# Mutating a minibinder against a Clostridium HNH domain-containing protein

The target is an HNH domain-containing protein from Clostridium.

Target sequence: MSYKHCVNCGSTRLLQKHHVIHRSECGALIHCKKNLVYLCRKCHTEETYAVHQKNGHELDIKLKLEFQNWLESVFTEDRYTLDEIRKKLDISKDAARSLSKLMDIDRGAYCREDIIRTAMGGKIIDLEEIK

Starting binder sequence: MSNLELIILIISMAVGGDDPMFIVGYYNMRRLARKLKKKGGITKEDEKYIEEFIEIVEAFKKAYKAGDKKEMRKAKREARKLLRKYKKALKAEQ

Computed backbone of the complex, before any changes:
């Protein structure tokens, strides 16, 4: 069994839960396990580079990009039914229904691009921004 | 980055990853194409480069669904050949 670690610095002390995609960005993901990471107190709130501090933008984008990469790798078809989305994200039926209200449906399915964009809070991080 | 440099980056990431990441290359390339058409500045050569890769990954996607490992390997070999071709084209522009 692995012990939990700060995803930024590797510390095992004073770990705090952090939602990569915030409830205000996409509430359907609040219980998605991949959307939850651990950050030590220093990386979460205390240091100037902490994700919630003024200079935390770099860490925030890094975490969001890692989440986006995961979404890209699990959604490899053009279209998915809501139940397929629910299973891949491992969220409740209520959370999936909430997500569906933010997307267009066509013939009983949702477009891959819309799924990823919505799960990212409305904006996909471009490849140019990575490098 | 030039359009050709971005195309090469997408192909490089796709051929350097596992099977799902190769398919991600298809979607990344389609996303790039839409962005470039919207901005204006996509050339006929750019469209040809994009289309050649997209066709390769479309064949891969069919093979992946069917579990056809032989056709999957063929598509990856073709993508690697395409990558070498485009890297040569990039050097010729420099």
């Amino acid at each position: 069994m692995s012990y939990k670690h700060c995803v930024n610095c590797g510390s095992t002390r004073l770990l705090q839960k952090h939602h990569v995609i915030h409830r205000s960005e996409c509430g359907a993901l609040i219980h998605c396990k991949k959307n939850l990471v651990y950050l030590c107190r220093k990386c979460h709130t205390e240091e100037t580079y902490a994700v919630h501090q003024k200079n935390g933008h770099e860490l925030d984008i890094k975490l969001k990009l890692e989440f986006q990469n995961w979404l890209e790798s699990v959604f490899t078809e053009d279209r998915y039914t809501l139940d397929e989305i629910r299973k891949k994200l491992d969220i409740s039926k209520d959370a999936a229904r909430s997500l569906s209200k933010l997307m267009d449906i066509d013939r009983g399915a949702y477009c891959r691009e819309d799924i990823i964009r919505t799960a990212m809070g409305g904006k996909i991080i471009d490849l140019e921004e990575i490098k | 980055m030039s359009n050709l440099e971005l195309i090469i980056l997408i192909i490089s990431m796709a051929v350097g990853g596992d099977d799902p990441m190769f398919i991600v290359g298809y979607y990344n390339m389609r996303r790039l194409a839409r962005k470039l058409k919207k901005k204006g500045g996509i050339t006929k050569e750019d469209e040809k480069y994009i289309e050649e890769f997209i066709e390769i990954v479309e064949a891969f996607k069919k093979a992946y669904k069917a579990g056809d490992k032989k056709e999957m390997r063929k598509a990856k070999r073709e993508a690697r050949k395409l990558l070498r071709k485009y890297k040569k084209a990039l050097k010729a522009e420099q």

Every structure and binding outcome here is a computed prediction, and none has been measured in the laboratory.

## Step 1: tyrosine 27 to asparagine

Changing tyrosine 27 to asparagine, in the binder's second helix, leaves a weaker predicted binder. Tyr27 rests against the target's Thr76, Asp78 and Arg112 and hydrogen-bonds to Asp78, including its backbone. With asparagine, no reliable binding arrangement emerges, probably because the short amide lacks the ring's reach and surface. The starting design remains the template, the best design so far.

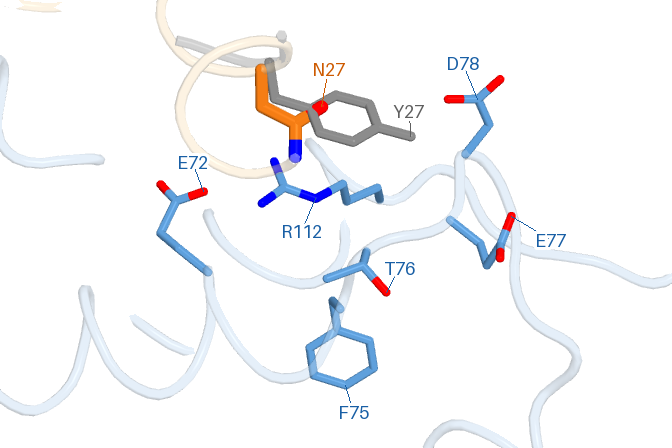
Tyrosine 27 to asparagine, overlaid on the template's pose near target Thr76, Asp78 and Arg112, with the old side chain gray, the new one orange and target residues blue. Dashes in these pictures mark polar contacts in a single prediction; a bond that most other predictions lack is treated as absent in the text.

## Step 2: arginine 34 to glutamine

The arginine 34 to glutamine change, in helix 2, is about neutral for predicted binding. The salt bridge to target Glu113 disappears, and binder Tyr27 loses its contact with target Thr76 and its backbone hydrogen bond to Asp78. These losses seem tolerable, but the mutation is not kept.

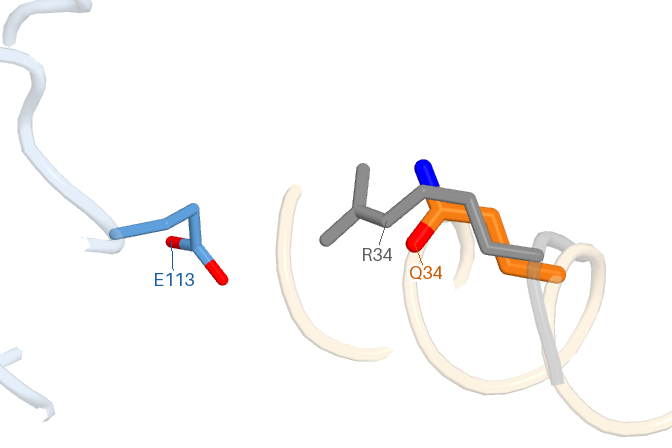
Arginine 34 to glutamine, with target Glu113.

## Step 3: arginine 30 to leucine

Given arginine 30 to leucine, also in helix 2, the model expects essentially unaltered binding. Arg30 only grazes target Asp78, and leucine finds no lasting partner. Binder Tyr27 lets go of target Thr76, and binder Arg34 of target Glu113, at little apparent cost. The template stays.

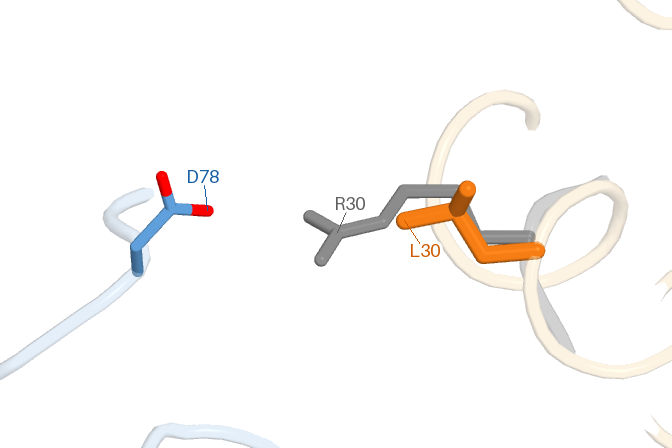
Arginine 30 to leucine, with target Asp78.

## Step 4: proline 20 to leucine

Mutating proline 20 to leucine, early in helix 2, gives a weaker binder in the prediction. Proline just brushes the target's Ser73 and Thr76, and the leucine variant cannot be placed on the target with confidence. Extra hydrophobic bulk is evidently not enough here, so the mutation is dropped.

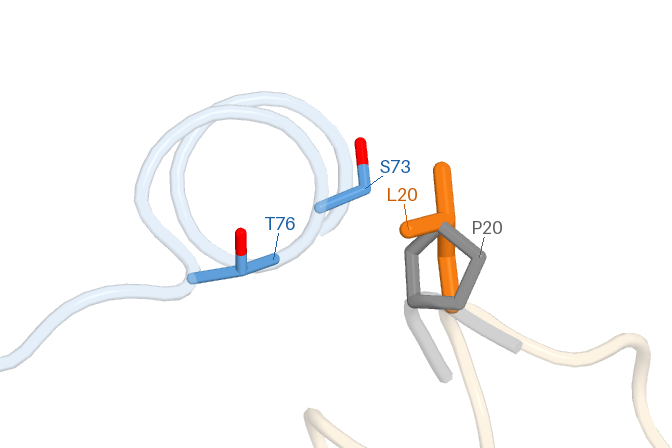
Proline 20 to leucine, with target Ser73 and Thr76.

## Step 5: tyrosine 27 to tryptophan

The tyrosine 27 to tryptophan change badly hurts predicted binding. Tyrosine's contacts with target Thr76, Asp78 and Arg112 give way to an uncertain pose. Tryptophan is aromatic but bulkier, and like asparagine it has no hydroxyl to offer Asp78, so shape and hydrogen bonding may both matter. Tyrosine stays.

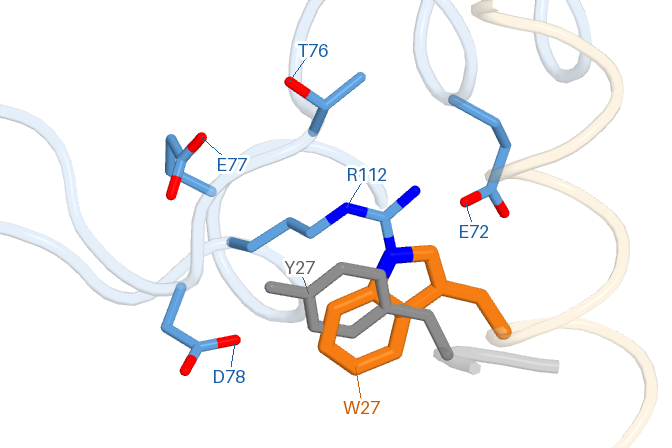
Tyrosine 27 to tryptophan, with target Thr76, Asp78 and Arg112.

## Step 6: lysine 35 to glutamate

With lysine 35 to glutamate, in helix 2, the model expects sharply diminished binding. Lys35 forms salt bridges with the target's Asp126 and Glu128, whereas the variant has no dependable pose. Reversing the charge likely turns attraction into repulsion, and the template is unchanged.

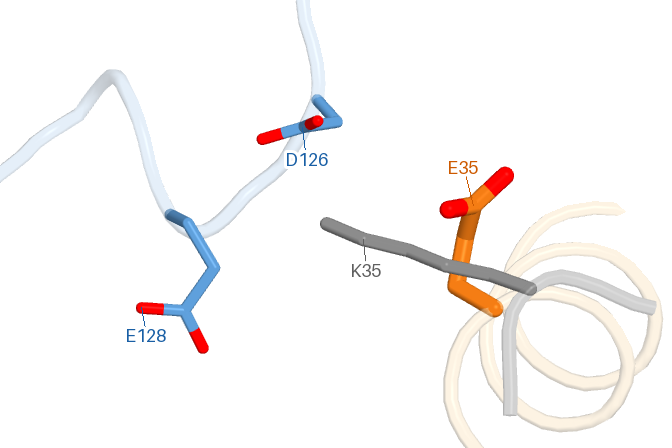
Lysine 35 to glutamate, with target Asp126 and Glu128.

## Step 7: tyrosine 26 to arginine

Changing tyrosine 26 to arginine, in helix 2, leaves a much weaker predicted binder. Tyr26 has no persistent contact with the target, yet the variant fails to dock convincingly. The contacts do not explain this, though the ring might support the binder's own fold. The mutation is discarded.

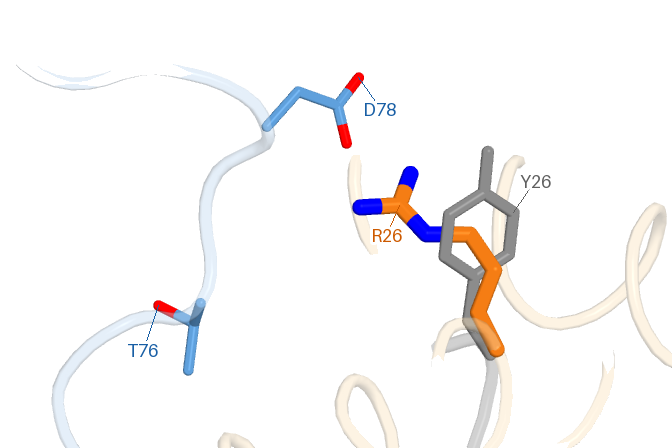
Tyrosine 26 to arginine, overlaid on the template's pose near target Thr76 and Asp78.

## Step 8: proline 20 to isoleucine

The proline 20 to isoleucine change greatly helps predicted binding. Where proline skims the target's Ser73 and Thr76, isoleucine sits snugly against both, and binder Tyr27 gains contact with target Glu77. Leucine is the same size and fares poorly, so the benefit probably comes from shape: isoleucine branches closer to the backbone. This variant becomes the template.

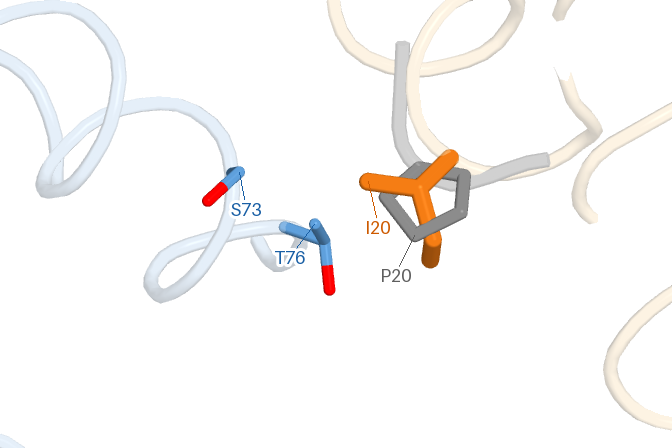
Proline 20 to isoleucine, with target Ser73 and Thr76.

## Step 9: tyrosine 27 to glutamine

Given tyrosine 27 to glutamine, the model expects greatly diminished binding. Tyr27 now lies against the target's Thr76 to Asp78 loop and Arg112, still hydrogen-bonded to Asp78, while glutamine yields no trustworthy complex. Two amides and a larger ring have all fallen short, suggesting that the site needs tyrosine's particular ring and hydroxyl together. The template stays.

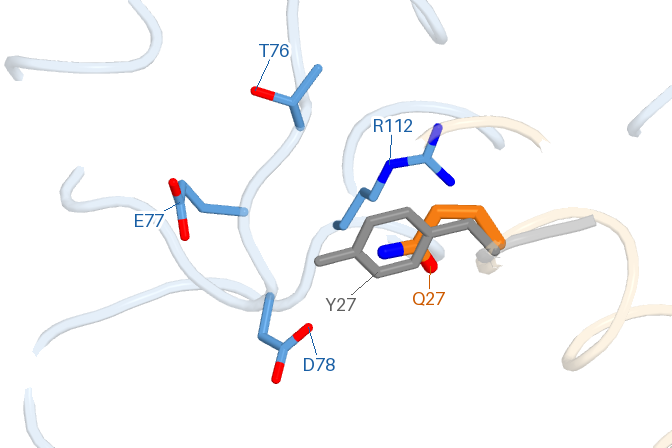
Tyrosine 27 to glutamine, overlaid on the template's pose near target Thr76, Glu77, Asp78 and Arg112.

## Step 10: isoleucine 10 to valine

Mutating isoleucine 10 to valine, in helix 1, leaves a binder predicted to be about equally good. Isoleucine leans on target Leu127, while valine, one carbon smaller, only just reaches it. This hydrophobic contact appears to tolerate loosening. Isoleucine is retained.

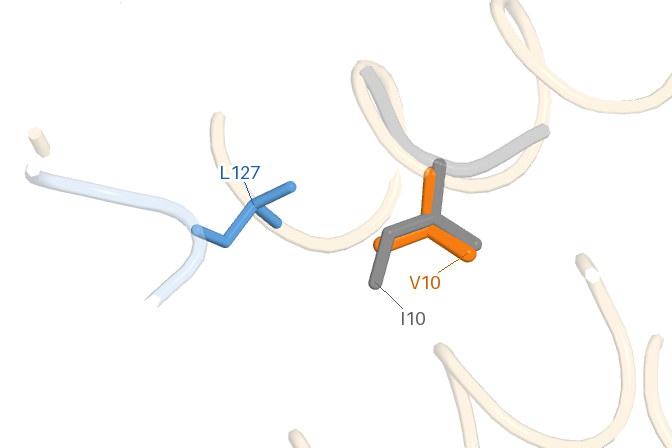
Isoleucine 10 to valine, with target Leu127.

## Step 11: alanine 75 to leucine

The alanine 75 to leucine change, in helix 4, is roughly neutral for modelled binding. Neither side chain engages the target, so the added bulk presumably has nothing to offer the interface. It is not carried forward.

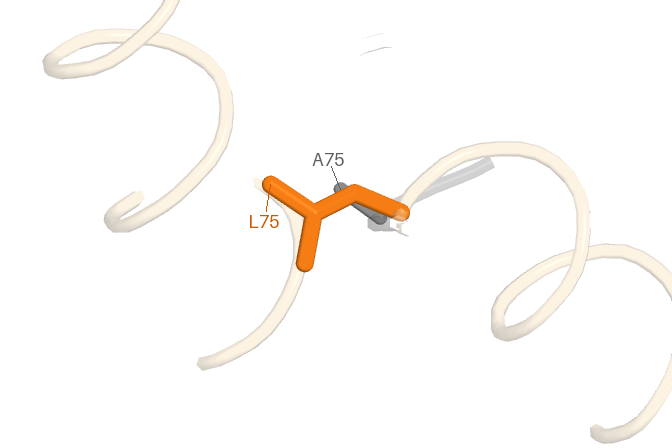
Alanine 75 to leucine, with no target residue close enough to show.

## Step 12: arginine 31 to leucine

With arginine 31 to leucine, in helix 2, the model expects severely diminished binding. Arg31 forms salt bridges with the target's Glu72 and Glu113 and lies against Ile124, despite the like charge of target Arg112 nearby. The leucine variant has no credible pose, plausibly because it cannot pair with either glutamate. Arginine stays.

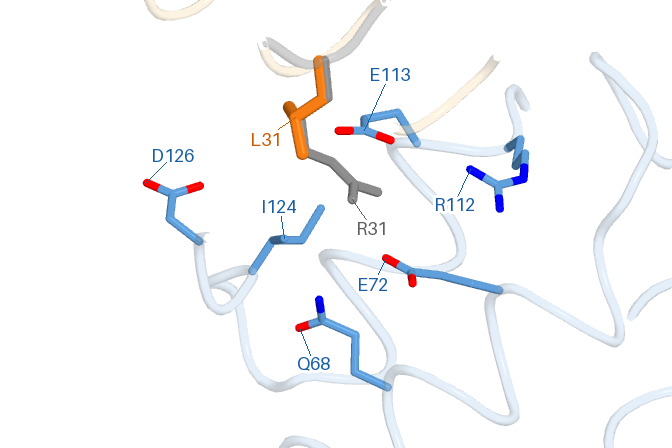
Arginine 31 to leucine, overlaid on the template's pose near target Glu72, Arg112, Glu113 and Ile124.

## Step 13: valine 57 to alanine

Changing valine 57 to alanine, in helix 3, leaves a stronger predicted binder. Neither residue holds a contact with the target, but binder Lys61, one turn along, now nestles against target Glu77 and forms a salt bridge with it. The effect seems indirect: a smaller side chain may let the helix settle differently. This variant becomes the template, carrying Ile20 and Ala57.

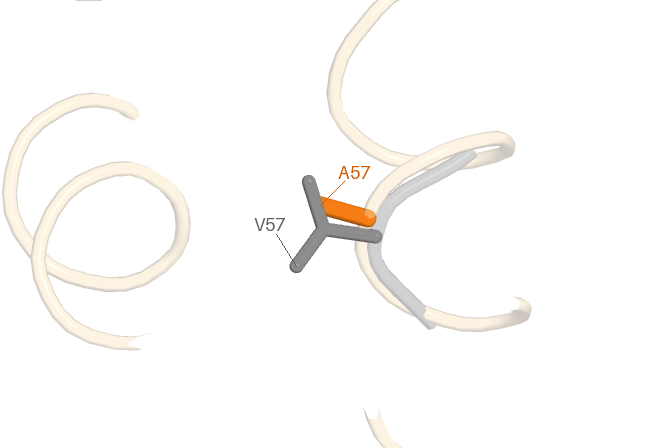
Valine 57 to alanine, with no target residue close enough to show.

## Step 14: arginine 31 to tyrosine

The arginine 31 to tyrosine change hurts predicted binding severely. The arginine's bridges to target Glu72 and Glu113 give way to an unresolved binding mode. Tyrosine can donate a hydrogen bond, but like leucine it is uncharged, and it probably cannot satisfy two carboxylates. The template is unchanged.

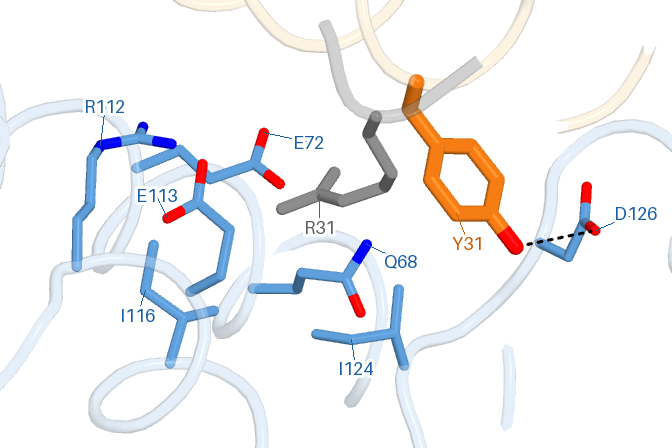
Arginine 31 to tyrosine, with target Glu72, Arg112, Glu113 and Ile124.

## Step 15: glutamate 78 to lysine

Given glutamate 78 to lysine, in the binder's helix 4, the model expects virtually unaltered binding. Neither residue makes a sustained contact with the target. Positive charge placed away from the target's acidic groups seems to add little, and the mutation is not adopted.

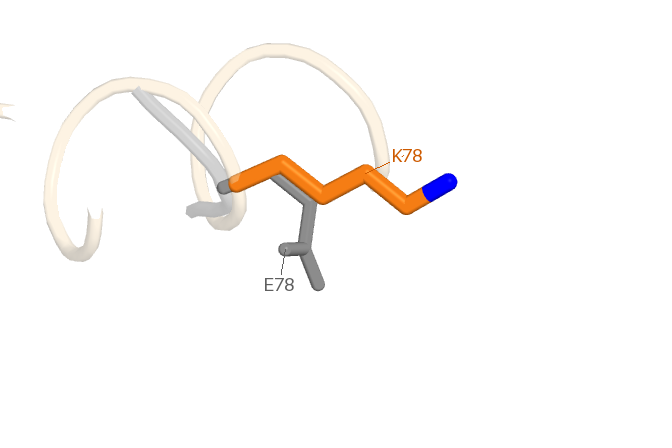
Binder glutamate 78 to lysine, with no target residue close enough to show.

## Step 16: arginine 31 to lysine

Mutating arginine 31 to lysine leaves a far weaker binder in the prediction. The charge is preserved, yet the model again cannot settle on a complex. Arginine's longer reach and broad guanidinium group probably let it span target Glu72 and Glu113 in a way that lysine, leucine and tyrosine cannot. Arginine is retained.

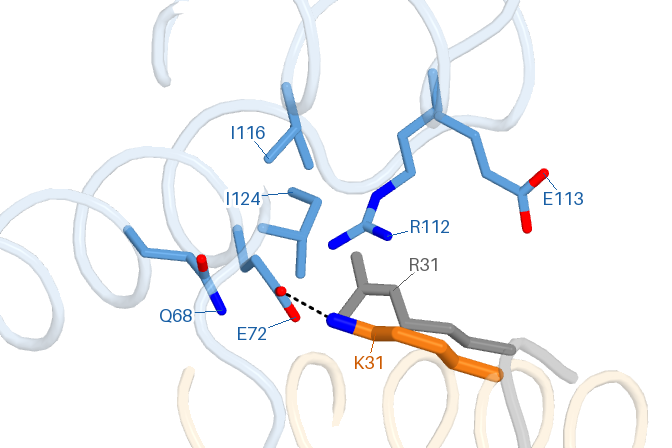
Arginine 31 to lysine, with target Glu72, Arg112, Glu113 and Ile124.

## Step 17: lysine 61 to glutamine

The lysine 61 to glutamine change, in helix 3, greatly hurts predicted binding. Lysine's packing and salt bridge with target Glu77 are replaced by a hydrogen bond to the backbone of target Thr76. Binder Ile20, Ile23 and Tyr27 all lose their packing against Thr76. Binder Ile20 and Val24 now meet target Asn69, and binder Met13 meets target Leu127. Losing the charge seems to let the binder slip into a less favorable position, so the template stays.

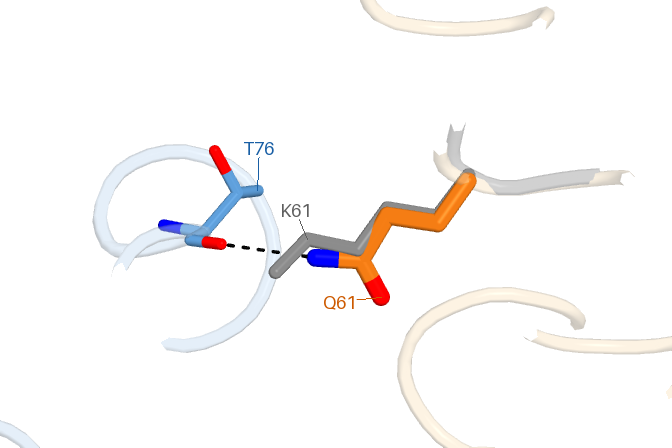
Lysine 61 to glutamine near target Thr76, with the previous binder overlaid on the new pose.

## The resulting design

The best design is the template from step 13, with proline 20 to isoleucine and valine 57 to alanine. It is predicted to bind far better than the starting design, with a confidently modelled interface.

Final binder sequence: MSNLELIILIISMAVGGDDIMFIVGYYNMRRLARKLKKKGGITKEDEKYIEEFIEIAEAFKKAYKAGDKKEMRKAKREARKLLRKYKKALKAEQ

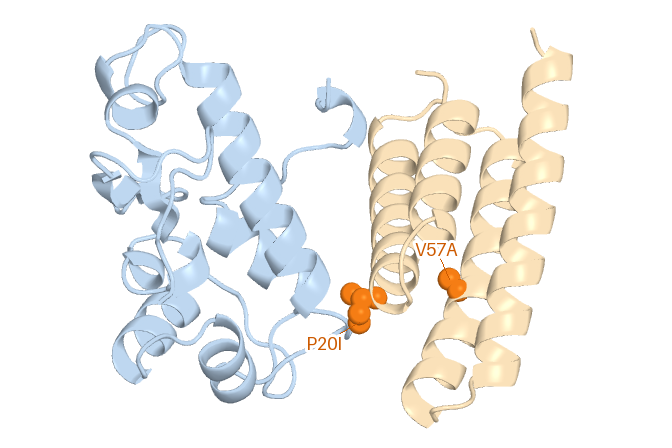
The whole final complex, with the target pale blue, the binder pale orange and the side chains at mutated positions 20 and 57 as orange spheres.

## What this target wants from a binder

The predictions favor a binder whose second helix combines close packing with precisely placed positive charges. Tyrosine at 27 covers the target's Thr76 to Asp78 loop and hydrogen-bonds to Asp78. Isoleucine at 20 fits against target Ser73 and Thr76. Arginine at 31 spans target Glu72 and Glu113, and lysine at 35 pairs with target Asp126 and Glu128. From helix 3, lysine at 61 holds target Glu77, apparently helped by a small alanine at 57.

The binder's edges look more forgiving. Valine is tolerated at 10, and the changes at 75 and 78 make little difference. Arg30 and Arg34 can each be replaced in the starting design, although in the final complex they form salt bridges with target Asp78 and Glu113, respectively.

The predictions argue against leucine at 20, an amide or tryptophan at 27, negative charge at 35 and a neutral glutamine at 61. They also disfavor every replacement tried at 31, even lysine, and arginine in place of Tyr26, even though that tyrosine makes no lasting contact with the target.